Client: The target is the anti-sigma factor antagonist from Eubacteriales.

Target sequence: MLELQTIVKGTDRMIELIGELDIATVDKFKTSVEEARQGATALILNMEKLSFVDSTGVGGLLNVIKSLKNDNIDVKIRNLSAEVYEVFDLLGLPMLLGREVFEQRE

Starting minibinder: SVRRLVRAVFPFPDEEVLERLVEIAERNEDKAEELRRRIGRAYVLAYGLPEEERKRVLIERLEEYIEEEENEEMKRMARIIKEDLEQ

Consultant: Every structure and outcome here is an in silico prediction, computed rather than measured.

Client: The first candidate combines R4K and R7Q in the binder's first helix. Arg4 grazes the target's Ser51, Phe52 and Glu83, and Arg7 rests against Phe52. How does it fare?

Consultant: It is a predicted loss, so the starting design remains the parent. Lys4 still brushes Phe52 and Glu83 but no longer Ser51, while Gln7 stays on Phe52. Lysine's shorter reach may matter, but the two effects can't be separated.

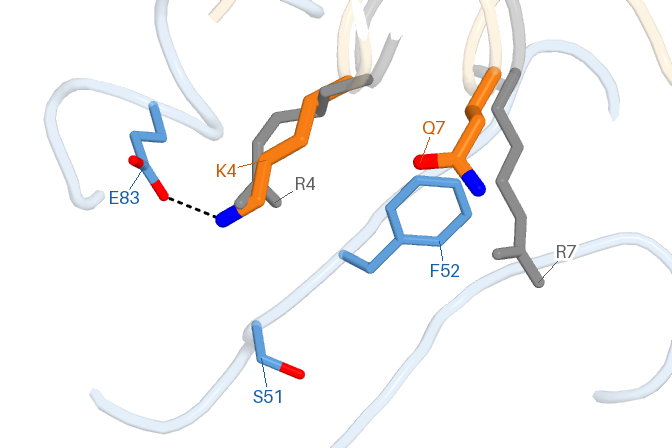
R4K and R7Q near the target's Ser51, Phe52 and Glu83, with old side chains gray, new ones orange and target residues blue. The close-ups each come from a single predicted structure, whose polar contacts are dashed; only those that persist from model to model count as bonds in the text.

Client: What about R36L with E83R? Arg36, in helix 3, skims the target's Leu90, and the binder's own Glu83, in helix 5, makes no lasting contact.

Consultant: The pair ranks higher and becomes the parent. Leu36 also just skims Leu90, Arg83 stays off the interface, and the binder's Ala8 loses its contact with the target's Phe52. Leucine may be a better nonpolar neighbor for Leu90, but the contacts don't explain the gain, and either substitution could be responsible.

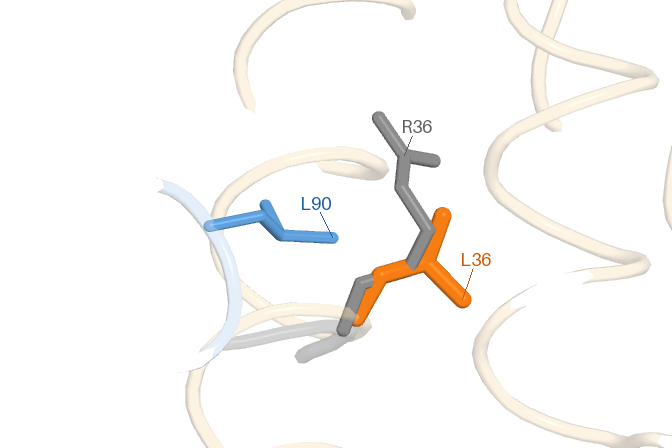
R36L beside the target's Leu90.

Client: Next is R37Q, in helix 3, where Arg37 lies against the target's Leu90.

Consultant: Predicted affinity is essentially unchanged, and the parent stays. Gln37 also lies against Leu90, and the binder's Ala8 regains Phe52. The contact probably relies on the side chain's nonpolar stem, with no need for the charge.

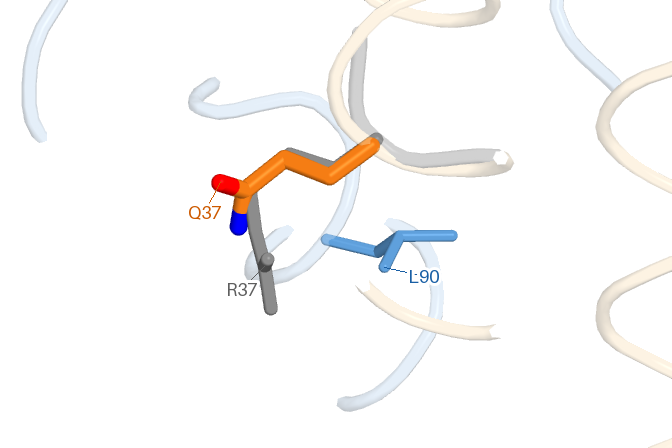
R37Q with the target's Leu90.

Client: And R37V with R41K? Arg37 touches the target's Leu90, while Arg41, a helical turn along, hydrogen-bonds to the backbone of Asp89 and Leu90 and leans on Leu91.

Consultant: The modelled interaction gets much weaker, so neither is kept. Val37 holds on to Leu90 and Lys41 to Leu91, but the backbone hydrogen bonds vanish. The binder's Arg4 and Leu5 also lose the target's Glu83 and Glu86, respectively. Lysine may be unable to reproduce arginine's bonding geometry, though valine, a poor helix former, could share the blame.

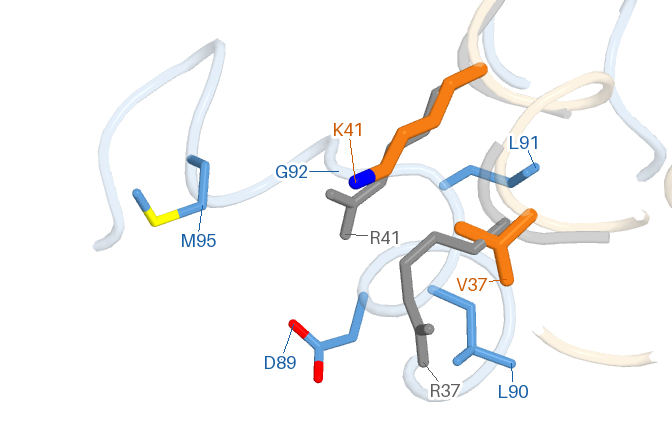
R41K and R37V near the target's Asp89, Leu90 and Leu91.

Client: F12L changes a loop residue that sits against the target's Ile23. What follows?

Consultant: It ranks about level with the parent and isn't adopted. Leu12 has no persistent target contact, which suggests that the ring's contact with Ile23 contributes little.

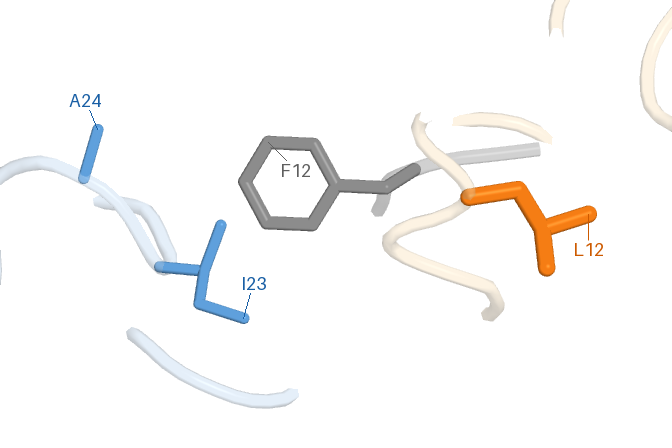
F12L near the target's Ile23 and Ala24.

Client: How about R41W, replacing the arginine that bonds to the backbone of the target's Asp89 and Leu90 and touches Leu91?

Consultant: That is a large predicted loss, and Arg41 stays. Trp41 bonds to the Leu91 backbone instead and contacts Leu91, Gly92 and Met95, while the binder's Arg37 picks up the Asp89 backbone. Those contacts apparently don't compensate for losing the Leu90 bond or accommodating a rigid, bulky ring.

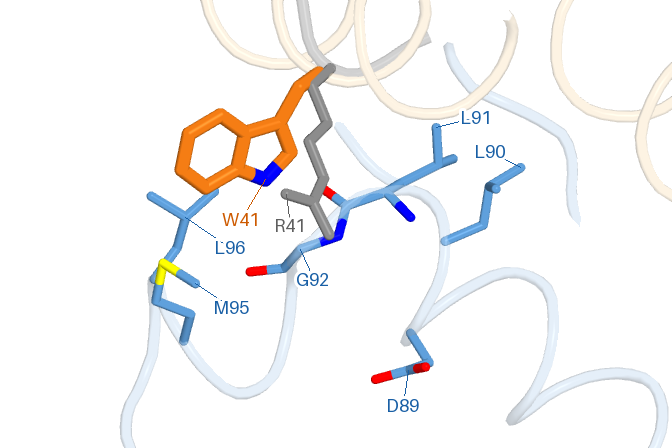
R41W among the target's Asp89, Leu90, Leu91, Gly92 and Met95.

Client: L36I swaps in an isomer where Leu36 lightly touches the target's Leu90.

Consultant: It is expected to reduce affinity sharply, so the parent keeps leucine. Ile36 actually makes fuller contact with Leu90, but the binder's Arg7 loses the target's Phe52. Unlike leucine and arginine, isoleucine branches next to the backbone, which may disturb helix 3 or shift the docking.

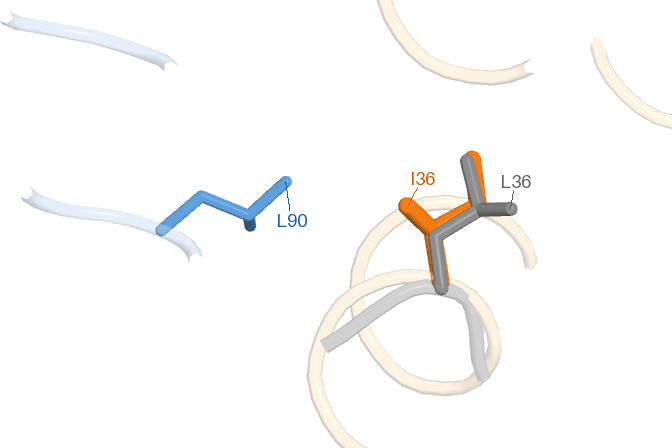
L36I next to the target's Leu90.

Client: What does V9F do? Val9, in helix 1, hydrogen-bonds through its backbone to the target's Ser55.

Consultant: The candidate ranks far lower and is dropped. No reliable bound arrangement emerges, so there are no new contacts to interpret. Plausibly the ring is too large for a position whose backbone lies so close to the target.

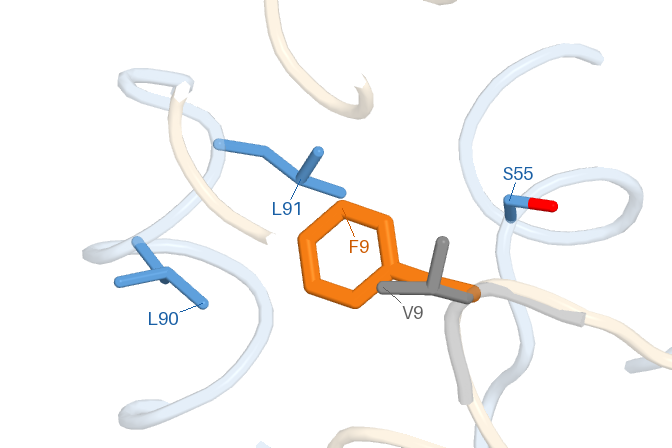
V9F with the target's Ser55, Leu90 and Leu91.

Client: Then R37W and L45W, both in helix 3. Arg37 meets the target's Leu90, and Leu45 meets its Leu96.

Consultant: Together they bring a steep predicted loss, leaving the parent in place. The complex can't be modelled with confidence. Two tryptophans may overcrowd this face of the helix, but neither can be singled out.

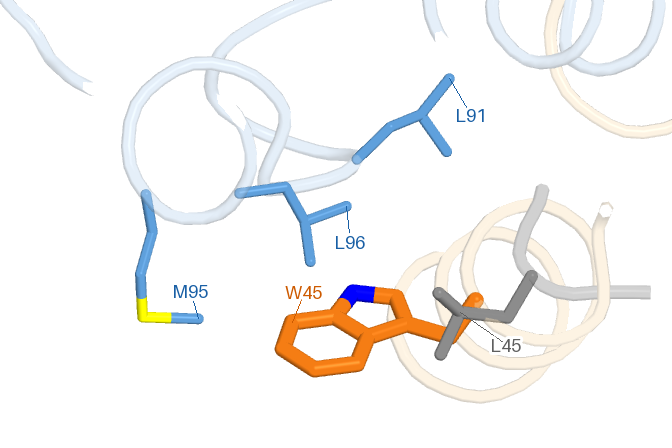
L45W near the target's Leu91, Met95 and Leu96.

Client: Y43A removes a helix 3 ring that presses against the target's Ser55. What happens?

Consultant: This is a predicted gain, and it joins R36L and E83R in the new parent. Ala43 only grazes Ser55. Tyrosine may have crowded a serine that also bonds to the binder's Ala8 and Val9, and alanine favors a helix as well.

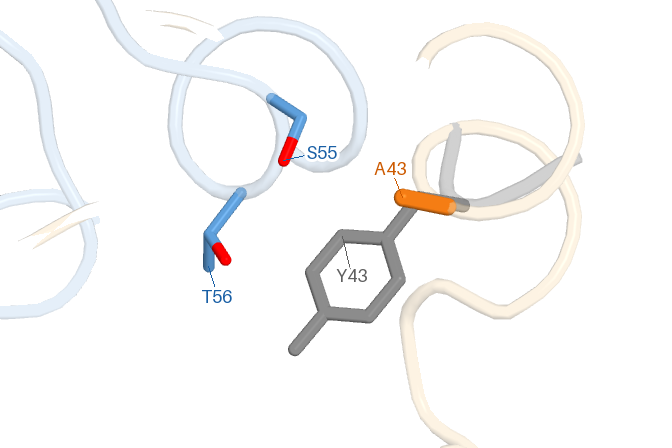
Y43A beside the target's Ser55 and Thr56.

Client: Now R41Q. In this parent, Arg41 still touches the target's Leu91 and bonds to the Asp89 and Leu90 backbone.

Consultant: The modelled interaction holds about steady, and arginine is retained. Gln41 keeps the Leu90 backbone bond and contacts Leu91 and Gly92, while the binder's Arg37 takes over the Asp89 bond. Lysine and tryptophan both lack the Leu90 bond, so it seems more important than a positive charge.

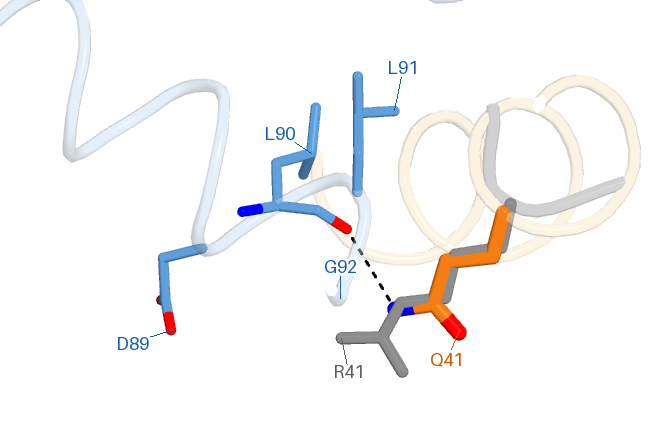
R41Q with the target's Asp89, Leu90, Leu91 and Gly92.

Client: What of E33T, where helix 3's Glu33 just brushes the target's Leu90?

Consultant: The ranking hardly moves, so the parent stands. Thr33 brushes Leu90 too, and this peripheral position appears not to need its negative charge.

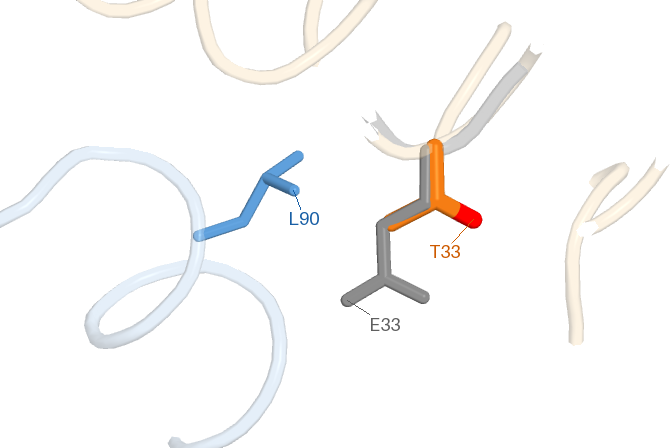
E33T near the target's Leu90.

Client: E72P puts proline into helix 5, where Glu72 has no stable contact with the target.

Consultant: No real change is predicted, and it isn't carried forward. Pro72 is also clear of the target. Proline often disrupts helices, but any local effect here seems not to reach the interface.

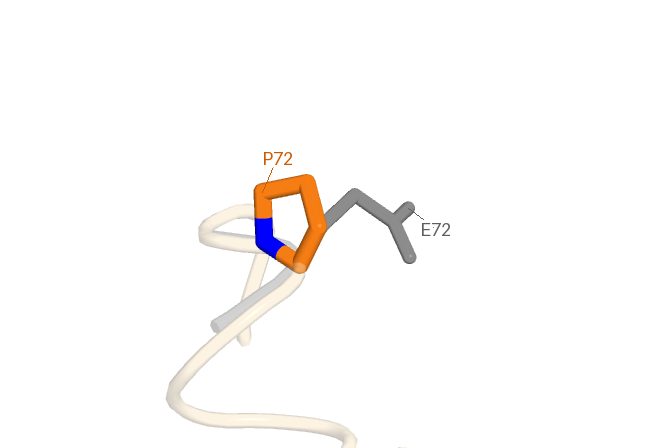
E72P, with no target residue close enough to be drawn.

Client: And A8G? Ala8, in helix 1, touches the target's Val87 and shares a backbone-to-backbone hydrogen bond with Ser55.

Consultant: The modelled interaction gets weaker, so alanine stays. Gly8 keeps the Ser55 bond but loses Val87. The binder's Arg4 and Leu5 now touch Val87, and its Ser1 backbone bonds to the target's Glu86. These probably can't replace a snug methyl group, and glycine may also loosen the helix.

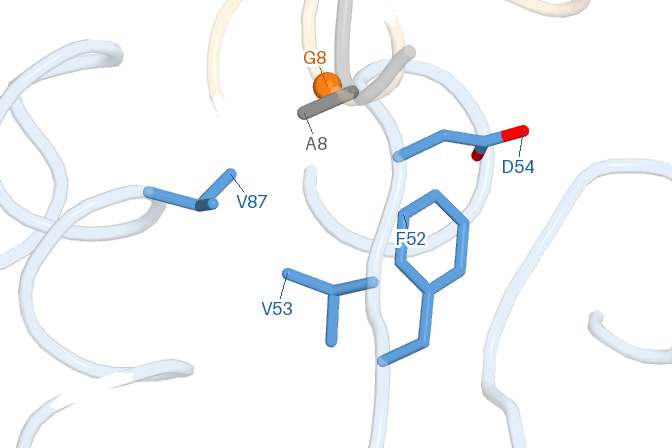
A8G among the target's Phe52, Val53, Asp54 and Val87.

Client: Consider L5N with Y47R. Leu5, in helix 1, contacts the target's Glu86 and Leu90. Tyr47, in a loop, hydrogen-bonds to Lys30 and lies across Thr56, Gly59, Gly60 and Asn63.

Consultant: The pair is expected to reduce affinity greatly and is discarded. Asn5 retains only Leu90. Arg47 touches Gly59, Leu62 and Asn63 and bonds to Asn63, but loses the Lys30 bond and comes near the target's Lys66. The binder's Arg41 and Leu45 gain the target's Gly92 and Leu96, respectively. Charge repulsion and losing a flat ring over the glycines are plausible causes, though the polar Asn5 may contribute.

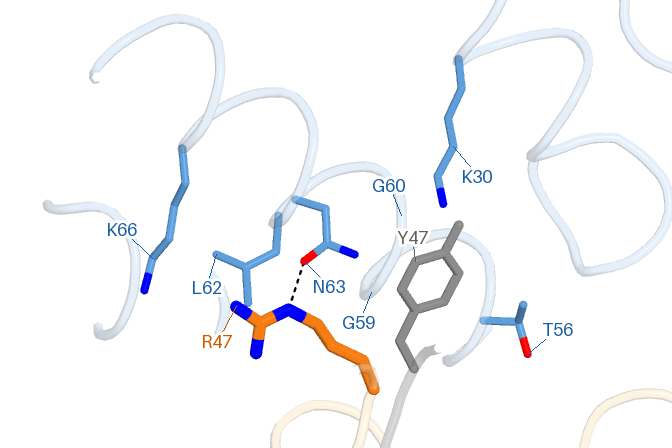
Y47R with the target's Lys30, Gly59, Gly60, Asn63 and Lys66.

Client: How does R7V fare, given that Arg7 rests on the target's Phe52?

Consultant: It ranks much the same, and the parent is unchanged. Val7 maintains the Phe52 contact, so some nonpolar surface seems sufficient. That hints that R4K drives the earlier loss with R7Q, without proving it.

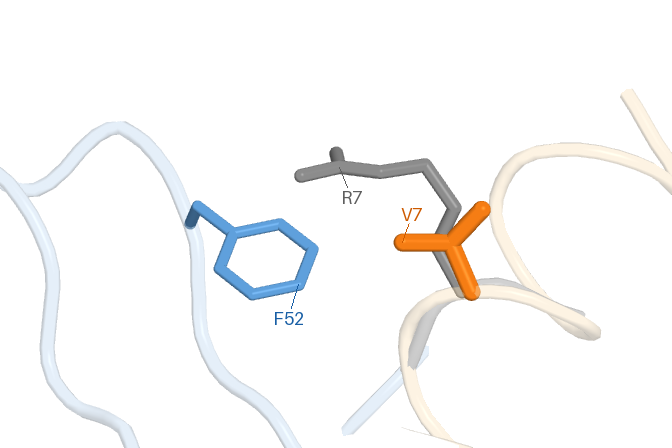
R7V against the target's Phe52.

Client: What about E33L with R41S? Glu33 skims the target's Leu90, and Arg41 has its Leu91 contact and its bonds to the Asp89 and Leu90 backbone.

Consultant: The result is a predicted loss, and neither is adopted. Leu33 still skims Leu90, Ser41 makes only glancing contact with Leu90 and Leu91, and the binder's Leu5 gains the target's Val87. Serine is probably too short to make the backbone bonds, although an effect of E33L can't be excluded.

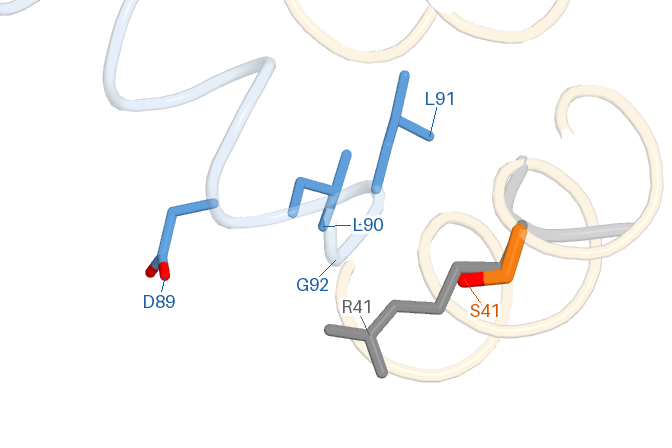
R41S near the target's Asp89, Leu90, Leu91 and Gly92.

Client: Which design is best overall?

Consultant: The one carrying R36L, Y43A and E83R. It ranks far higher than the start, with a confidently predicted interface.

Final sequence: SVRRLVRAVFPFPDEEVLERLVEIAERNEDKAEELLRRIGRAAVLAYGLPEEERKRVLIERLEEYIEEEENEEMKRMARIIKRDLEQ

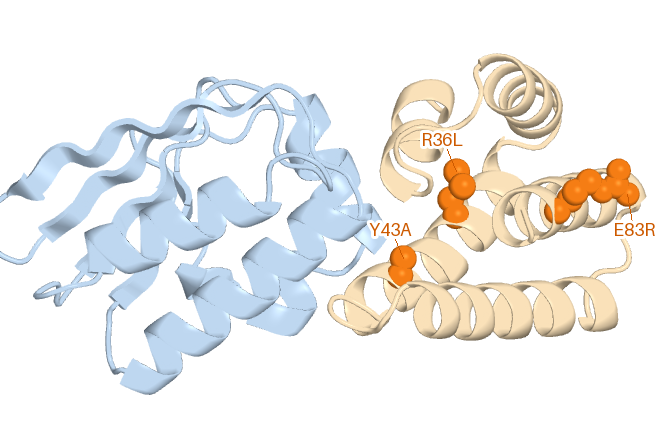
The final complex, with the target pale blue, the binder pale orange and side chains that differ from the start as orange spheres.

Client: So what does this target want from a binder?

Consultant: The predictions favor a close fit around the target's Ser55, with backbone hydrogen bonds from binder positions 8 and 9. They prefer alanine at 8 against the target's Val87, valine over phenylalanine at 9, and alanine over tyrosine at 43. The binder's Val44, never varied, supplies nonpolar contact with Ser55, Val58 and Leu91.

At binder position 41 they favor a long, flexible hydrogen-bond donor, arginine or glutamine, that reaches the target's Leu90 backbone. Arg4, Leu5 and the ring of Tyr47 over the target's Gly59 and Gly60 look worth keeping, though that evidence comes from paired substitutions. Binder positions 7, 12, 33, 37 and 72 each tolerate at least one replacement.

The predictions disfavor glycine at 8, isoleucine in place of leucine at 36, added aromatic bulk at 9 or 41 or at 37 and 45 together, and possibly positive charge near the target's Lys66.